# A minibinder against alkylmercury lyase

The target is an alkylmercury lyase from Actinomycetota, or possibly one domain of it. The binding site is mostly loop, with a few helical residues alongside.

Target sequence: MNAPRRDPGVQILHVPDCPLVERLRLLLEECMAEIGTNERVDVLVGDYPSPTLLIDGIDVASGEPIRDGASCRLDLPTRTQILGALTGGREGRRARRAD

Starting binder, 94 residues: SAREKRIYREALRDLEPIHAELEAEEDTAATRRRILRKVRRAVRKAHRKADPDDSEALENLAAIVHGSERAVRKGELRKALESRIDGLRKLIAR

Structure prediction before any mutation:
């Protein structure tokens, strides 16, 4: 499989058997539901910093492009960071709240 | 949460000396395996002191072990343990 795309929308990158990926997925789903986006989420497994959420090619937790190589991280993006990245990368499309 | 931060501080208190020991030793396979056993023990100790409702903290502790196990296989335990300590410090600072 190819490396992460250079102009991706929303991607999750992780190593095999990463114990934190499910928590990241759930948090992302909650954020997407809150703003009403149905963006496709690509999931790539490989030698990446794990788990990483990329939005428009930027690691949401760090605010910087992804680093090379596998590593194990605890610094998952916060809800505020994810919501900011989703709205900042999707101008002109505002979430409709389900409530 | 303050409760979760106490768990992270507990783990950090044990992991910092383990990291110092790894830095002082030759980076051999035997040293990496011995250090991994100490990491597992430290995480298990912090896990036992956690409240069952601290699910995120418990998952983060499990990730420390998983990342350390992977790093032993790749010969990168020093870097991985540095990353875990840094990650715990960031979580405490939030």
């Amino acid at each position: 499989m190819n490396a992460p795309r250079r102009d991706p929308g929303v991607q999750i990158l992780h190593v095999p058997d990463c114990p934190l990926v499910e928590r990241l997925r759930l948090l992302l789903e909650e954020c997407m539901a809150e703003i009403g986006t149905n963006e496709r989420v690509d999931v790539l497994v490989g030698d990446y910093p794990s788990p990483t959420l990329l939005i428009d090619g930027i690691d949401v937790a760090s605010g910087e492009p992804i680093r090379d190589g596998a590593s194990c991280r605890l610094d998952l993006p916060t809800r505020t960071q994810i919501l900011g990245a989703l709205t900042g990368g999707r101008e002109g499309r505002r979430a409709r709240r389900a409530d | 949460s303050a409760r979760e931060k106490r768990i992270y501080r507990e783990a950090l208190r044990d992991l910092e000396p383990i990291h110092a020991e790894l830095e002082a030793e030759e980076d051999t396979a035997a040293t990496r395996r011995r250090i991994l056993r100490k990491v597992r023990r430290a995480v298990r100790k912090a896990h036992r002191k956690a409240d069952p409702d601290d699910s995120e903290a418990l998952e983060n502790l499990a990730a420390i072990v998983h990342g350390s196990e992977r790093a032993v296989r790749k010969g990168e335990l020093r870097k991985a343990l540095e990353s875990r300590i840094d990650g715990l410090r960031k979580l405490i600072a939030r």

The binder's third helix faces the target's Val15 to Arg23 stretch, while its fourth helix and tail follow the target loop from Cys72 to Thr78. All structures and binding effects here are computed, not measured. Each candidate is compared with the reference, meaning the best design so far.

## Helices 3 and 4 across the site

The first candidate changes the binder's Arg70 to His and Arg84 to Phe; think of the pair as a predicted upgrade to binding. His70 gives up the arginine's contact with target Val15 and its salt bridge to Asp47. Phe84 trades a hydrogen bond to the backbone of target Cys72 for nonpolar contact with both Cys72 and Leu74. Their separate effects cannot be read from this comparison, and both go into the new reference.

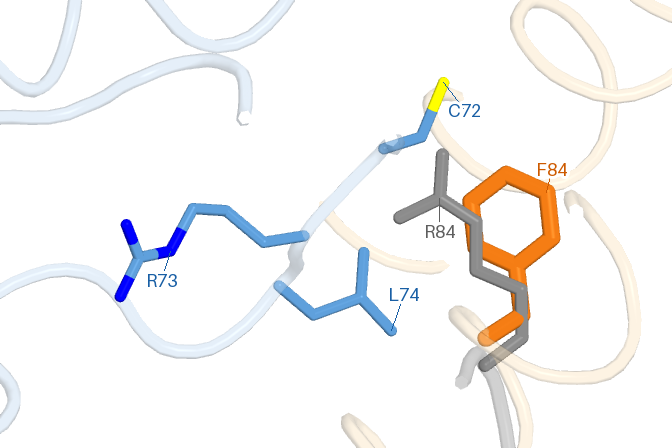
Arg84 to Phe beside target Cys72, Arg73 and Leu74, with the old side chain gray, the new one orange and target residues blue. In every panel, a dashed line is a polar contact in that particular model; the discussion ignores those that don't recur across predictions.

Predicted binding after mutating the binder's Glu59 to Tyr is weaker. The glutamate lies against target Arg23 and forms a salt bridge with it. Tyrosine yields no reliable pose, so lost charge pairing is only a likely explanation. Glu59 stays.

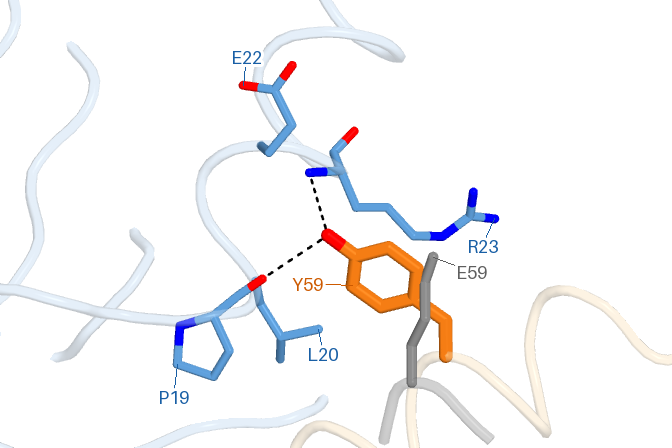
Glu59 to Tyr, with target Pro19, Leu20, Glu22 and Arg23.

With Glu56 to Asp and Lys90 to Leu, the binder should hold the target about as well as the reference does. Asp56 forms a salt bridge with target Arg23, replacing a backbone hydrogen bond and packing. Leu90 still touches target Asp75 but loses the lysine's salt bridge. The effects may cancel or both be small, and neither mutation is kept.

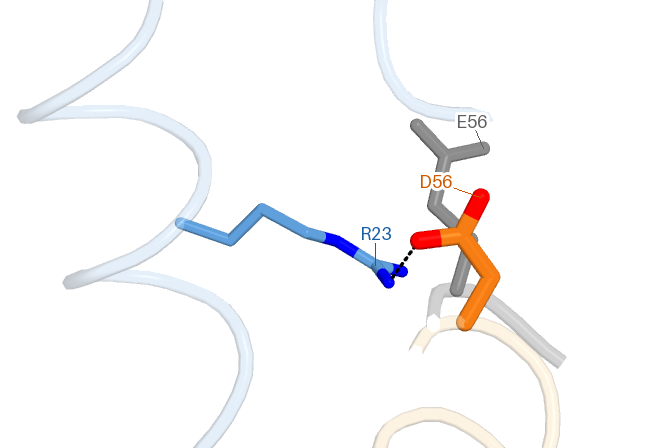
Glu56 to Asp beside target Arg23.

For the binder's Gly67 to Met, the computed verdict is improved binding. Glycine only grazes target Cys72, whereas methionine reaches Val15, Pro19 and Cys72. Its flexible, nonpolar side chain probably fills vacant space between these residues, outweighing the loss of the binder's Phe84 contact with target Leu74. Met67 joins the reference.

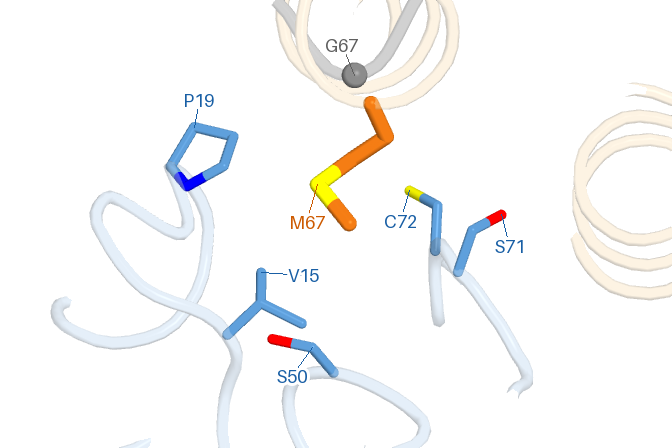
Gly67 to Met among target Val15, Pro19, Ser50, Ser71 and Cys72.

## Along the target's Ser71 to Thr78 loop

Incorporating Ala80 to Ile in the binder is expected to reduce affinity. Alanine has no persistent target contact, while isoleucine meets Ser71. An added contact does not explain a loss, though a branched, greasy group may suit this polar spot poorly. Ala80 remains.

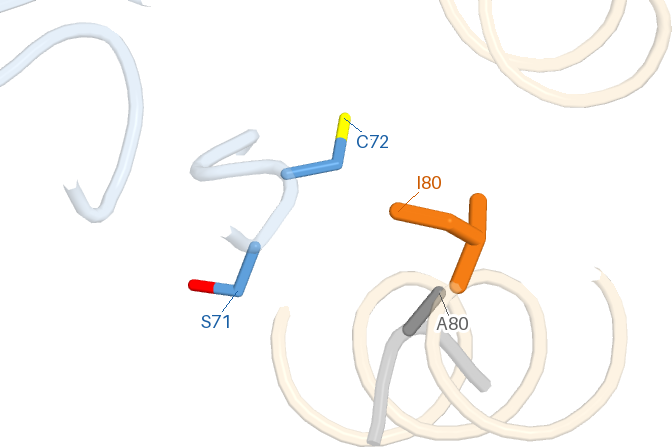
Ala80 to Ile near target Ser71 and Cys72.

With the binder's Leu91 changed to Arg, affinity is estimated to be far lower than the reference's. Leucine rests against target Leu74, and the arginine variant cannot be placed with confidence. Putting a charge into a leucine-to-leucine contact is plausibly costly, and Leu91 is retained.

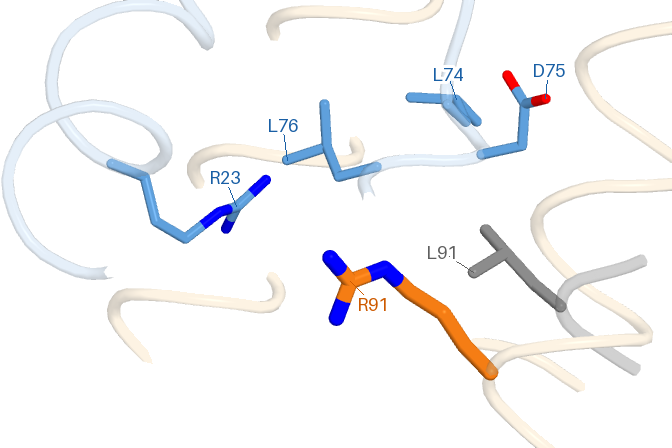
Leu91 to Arg, with target Arg23, Leu74, Asp75 and Leu76.

Think of Arg94 to Leu, at the binder's C-terminus, as a modelled downgrade. Arginine hydrogen-bonds to the backbone of target Leu76 and leans on Thr78. Leucine, shorter and without a side-chain donor, holds neither contact. A salt bridge appears between binder Glu56 and target Arg23 but apparently does not compensate, so Arg94 stays.

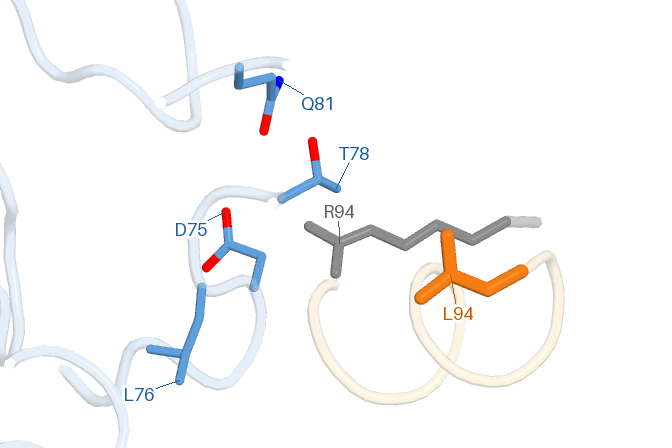
Arg94 to Leu near target Asp75, Leu76, Thr78 and Gln81.

## The Arg23 patch and the interface rim

Binding after the binder's Glu56 goes to Leu and Asn60 to Phe is computed to be weaker. Leu56 sits against target Arg23, which the glutamate only brushes in this reference. Phe60 exchanges a hydrogen bond to Arg23 for contact with target Leu20 and Leu76, and binder Phe84 regains target Leu74. Removing two polar groups beside an arginine may outweigh the extra packing, but neither mutation can be blamed alone. Both are dropped.

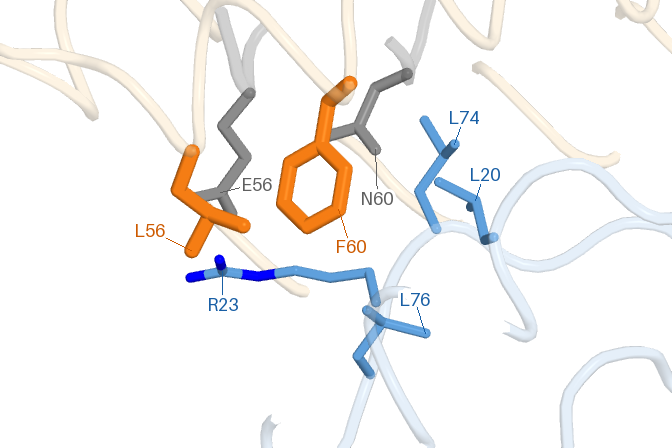
Asn60 to Phe and Glu56 to Leu, with target Leu20, Arg23, Leu74 and Leu76.

The binder's Glu76 to Met variant should, by prediction, bind about as well as the reference. Neither side chain engages the target consistently, which fits the lack of effect. The mutation is not kept.

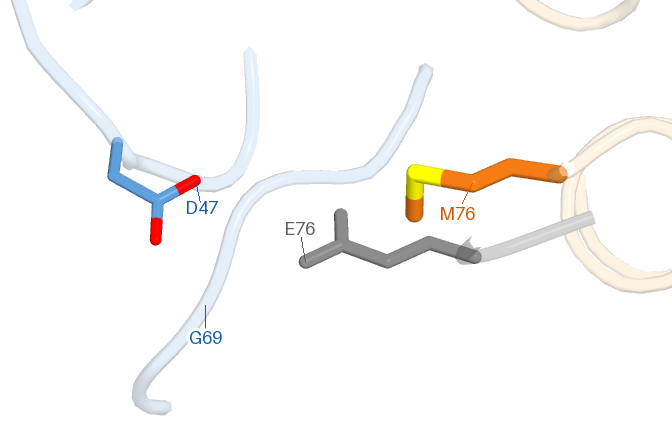
Glu76 to Met, with target Asp47 and Gly69.

The predicted verdict on the binder's Lys90 to Arg is steady binding. Both residues lie against target Asp75 and form a salt bridge with it, so the two cations seem interchangeable. Lys90 stays.

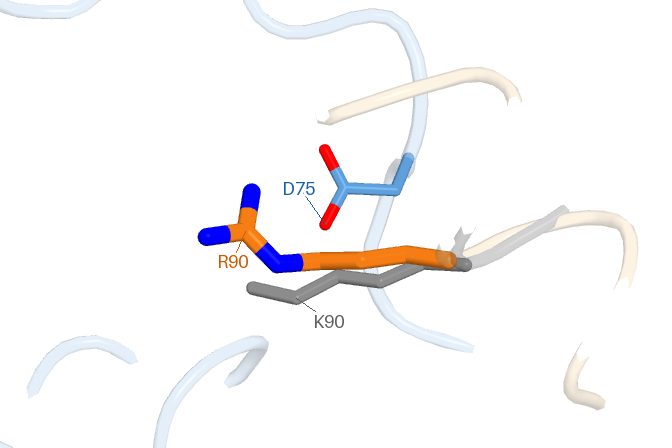
Lys90 to Arg beside target Asp75.

Introducing Glu56 to Tyr in the binder is expected to leave affinity about unchanged. Where glutamate skims target Arg23, tyrosine contacts Arg23 and Leu76 and hydrogen-bonds to the backbones of Leu74 and Leu76. Meanwhile, binder Asn60 loses its hydrogen bond to Arg23, which may offset those gains. The reference keeps Glu56.

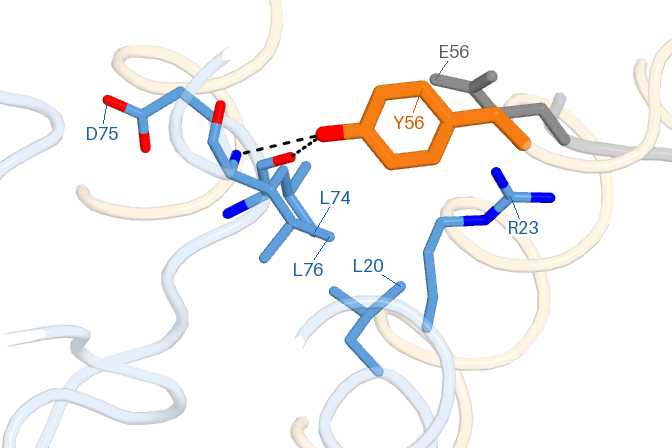
Glu56 to Tyr among target Leu20, Arg23, Leu74, Asp75 and Leu76.

For the binder's Lys79 to Glu, estimated affinity is close to that of the reference. Lysine makes only glancing contact with target Gly69 and Ala70, and glutamate makes none that lasts. The position seems too peripheral for charge reversal to matter, and it stays lysine.

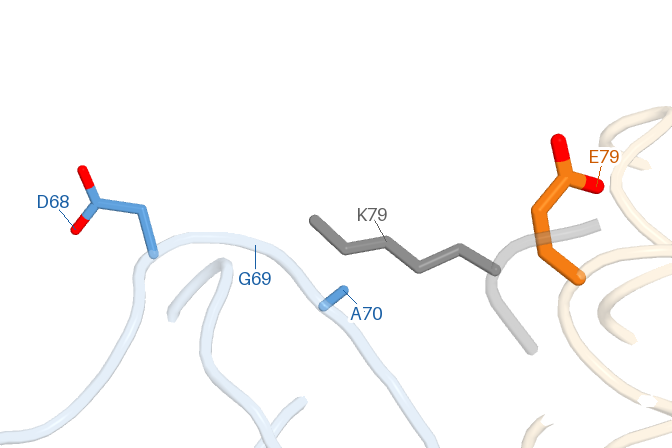
Lys79 to Glu near target Asp68, Gly69 and Ala70.

## The Leu74 loop and the Val15 edge

Think of the binder's Leu91 to His as a large predicted downgrade. The contact with target Leu74 is again at stake, and again no dependable pose emerges. Histidine is mostly uncharged, so charge alone is unlikely to explain both substitutions here; the position probably needs leucine's nonpolar surface and shape. Leu91 remains.

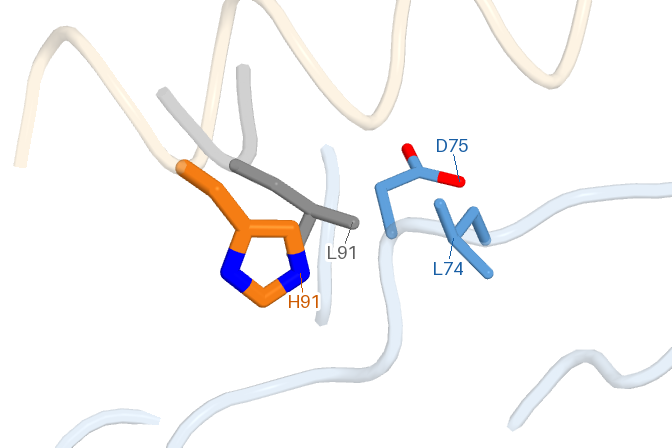
Leu91 to His beside target Leu74 and Asp75.

Modelled binding after returning the binder's His70 to Arg is much stronger. Histidine has no stable target contact, while the longer arginine reaches Val15. The original salt bridge to target Asp47 does not reappear, and one contact hardly explains so large a gain. The result suggests that the first candidate benefited from Phe84 in spite of His70, although Met67 has since changed the surroundings. This becomes the reference.

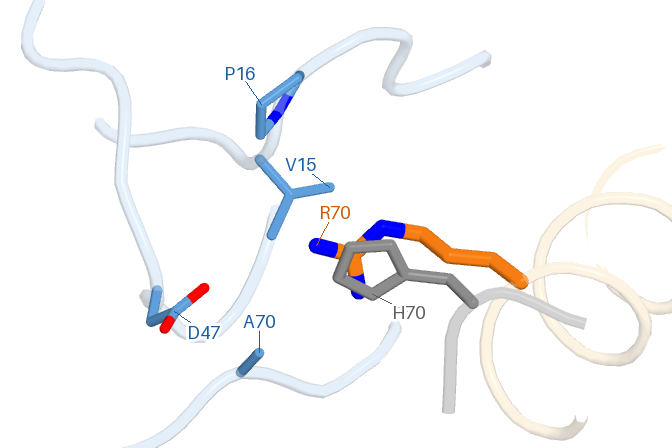
His70 to Arg, with target Val15, Pro16, Asp47 and Ala70.

The binder's Arg94 to Glu variant should bind far less tightly than the reference, according to the computation. Like leucine, glutamate loses both the hydrogen bond to the backbone of target Leu76 and the contact with Thr78. Its negative charge near target Asp75 may add to the cost. Arg94 is retained.

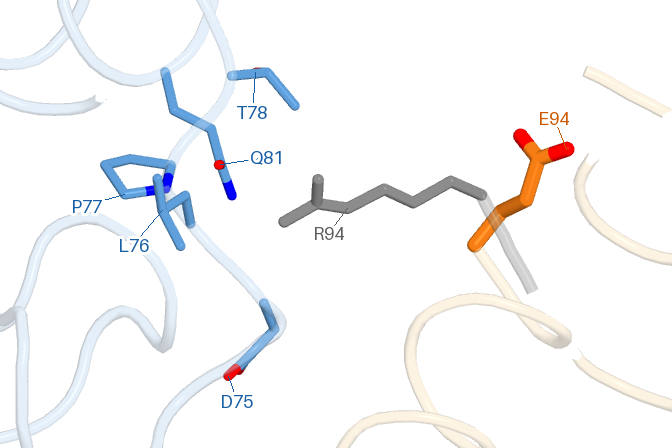
Arg94 to Glu near target Asp75, Leu76, Pro77, Thr78 and Gln81.

Tried on the current reference, the binder's Lys90 to Arg again earns a computed verdict of steady binding. The packing and salt bridge with target Asp75 persist. Arginine also comes close to the like-charged target Arg73, with no evident net penalty. Lys90 stays.

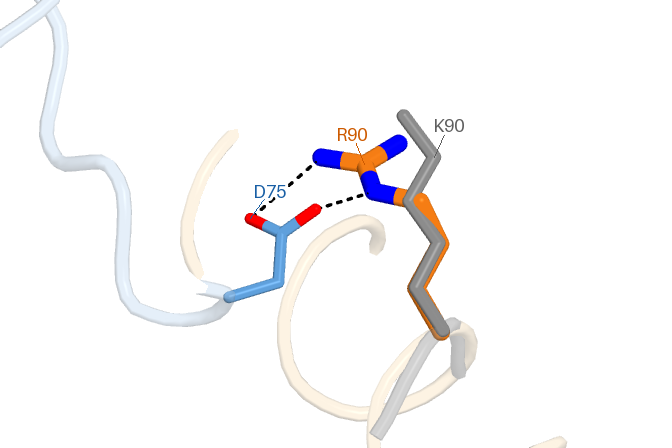
Lys90 to Arg next to target Asp75.

## What the target wants from a binder

The best design is the reference made by restoring Arg70, and it differs from the start only by Gly67 to Met and Arg84 to Phe. It is predicted to bind far better than the starting binder, with a confidently modelled interface.

Final binder: SAREKRIYREALRDLEPIHAELEAEEDTAATRRRILRKVRRAVRKAHRKADPDDSEALENLAAIVHMSERAVRKGELRKALESFIDGLRKLIAR

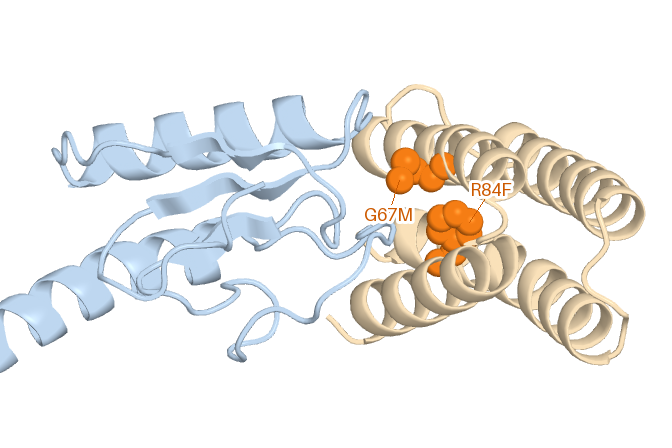
The whole final complex, with the target pale blue, the binder pale orange and side chains that differ from the start as orange spheres.

The predictions favor a nonpolar center. The binder's Met67 covers target Pro19 and Cys72, and Leu91 meets target Leu74 alongside the untested Ile64 and Leu88. Phe84 against target Cys72 belongs to this group, though it was never mutated alone.

Around that center, they favor long, charged binder side chains: Glu59 paired with target Arg23, Arg70 reaching Val15, and Arg94 bonding to the backbone of Leu76. Binder positions 56, 76, 79 and 90 appear more forgiving.

The binder changes to avoid are Arg or His at 91, Leu or Glu at 94, His at 70, Tyr at 59, Ile at 80, and Leu56 combined with Phe60. Extra contacts alone do not ensure a predicted gain: added bulk helps at position 67, where it appears to fill a nonpolar gap, but not at 56 or 80.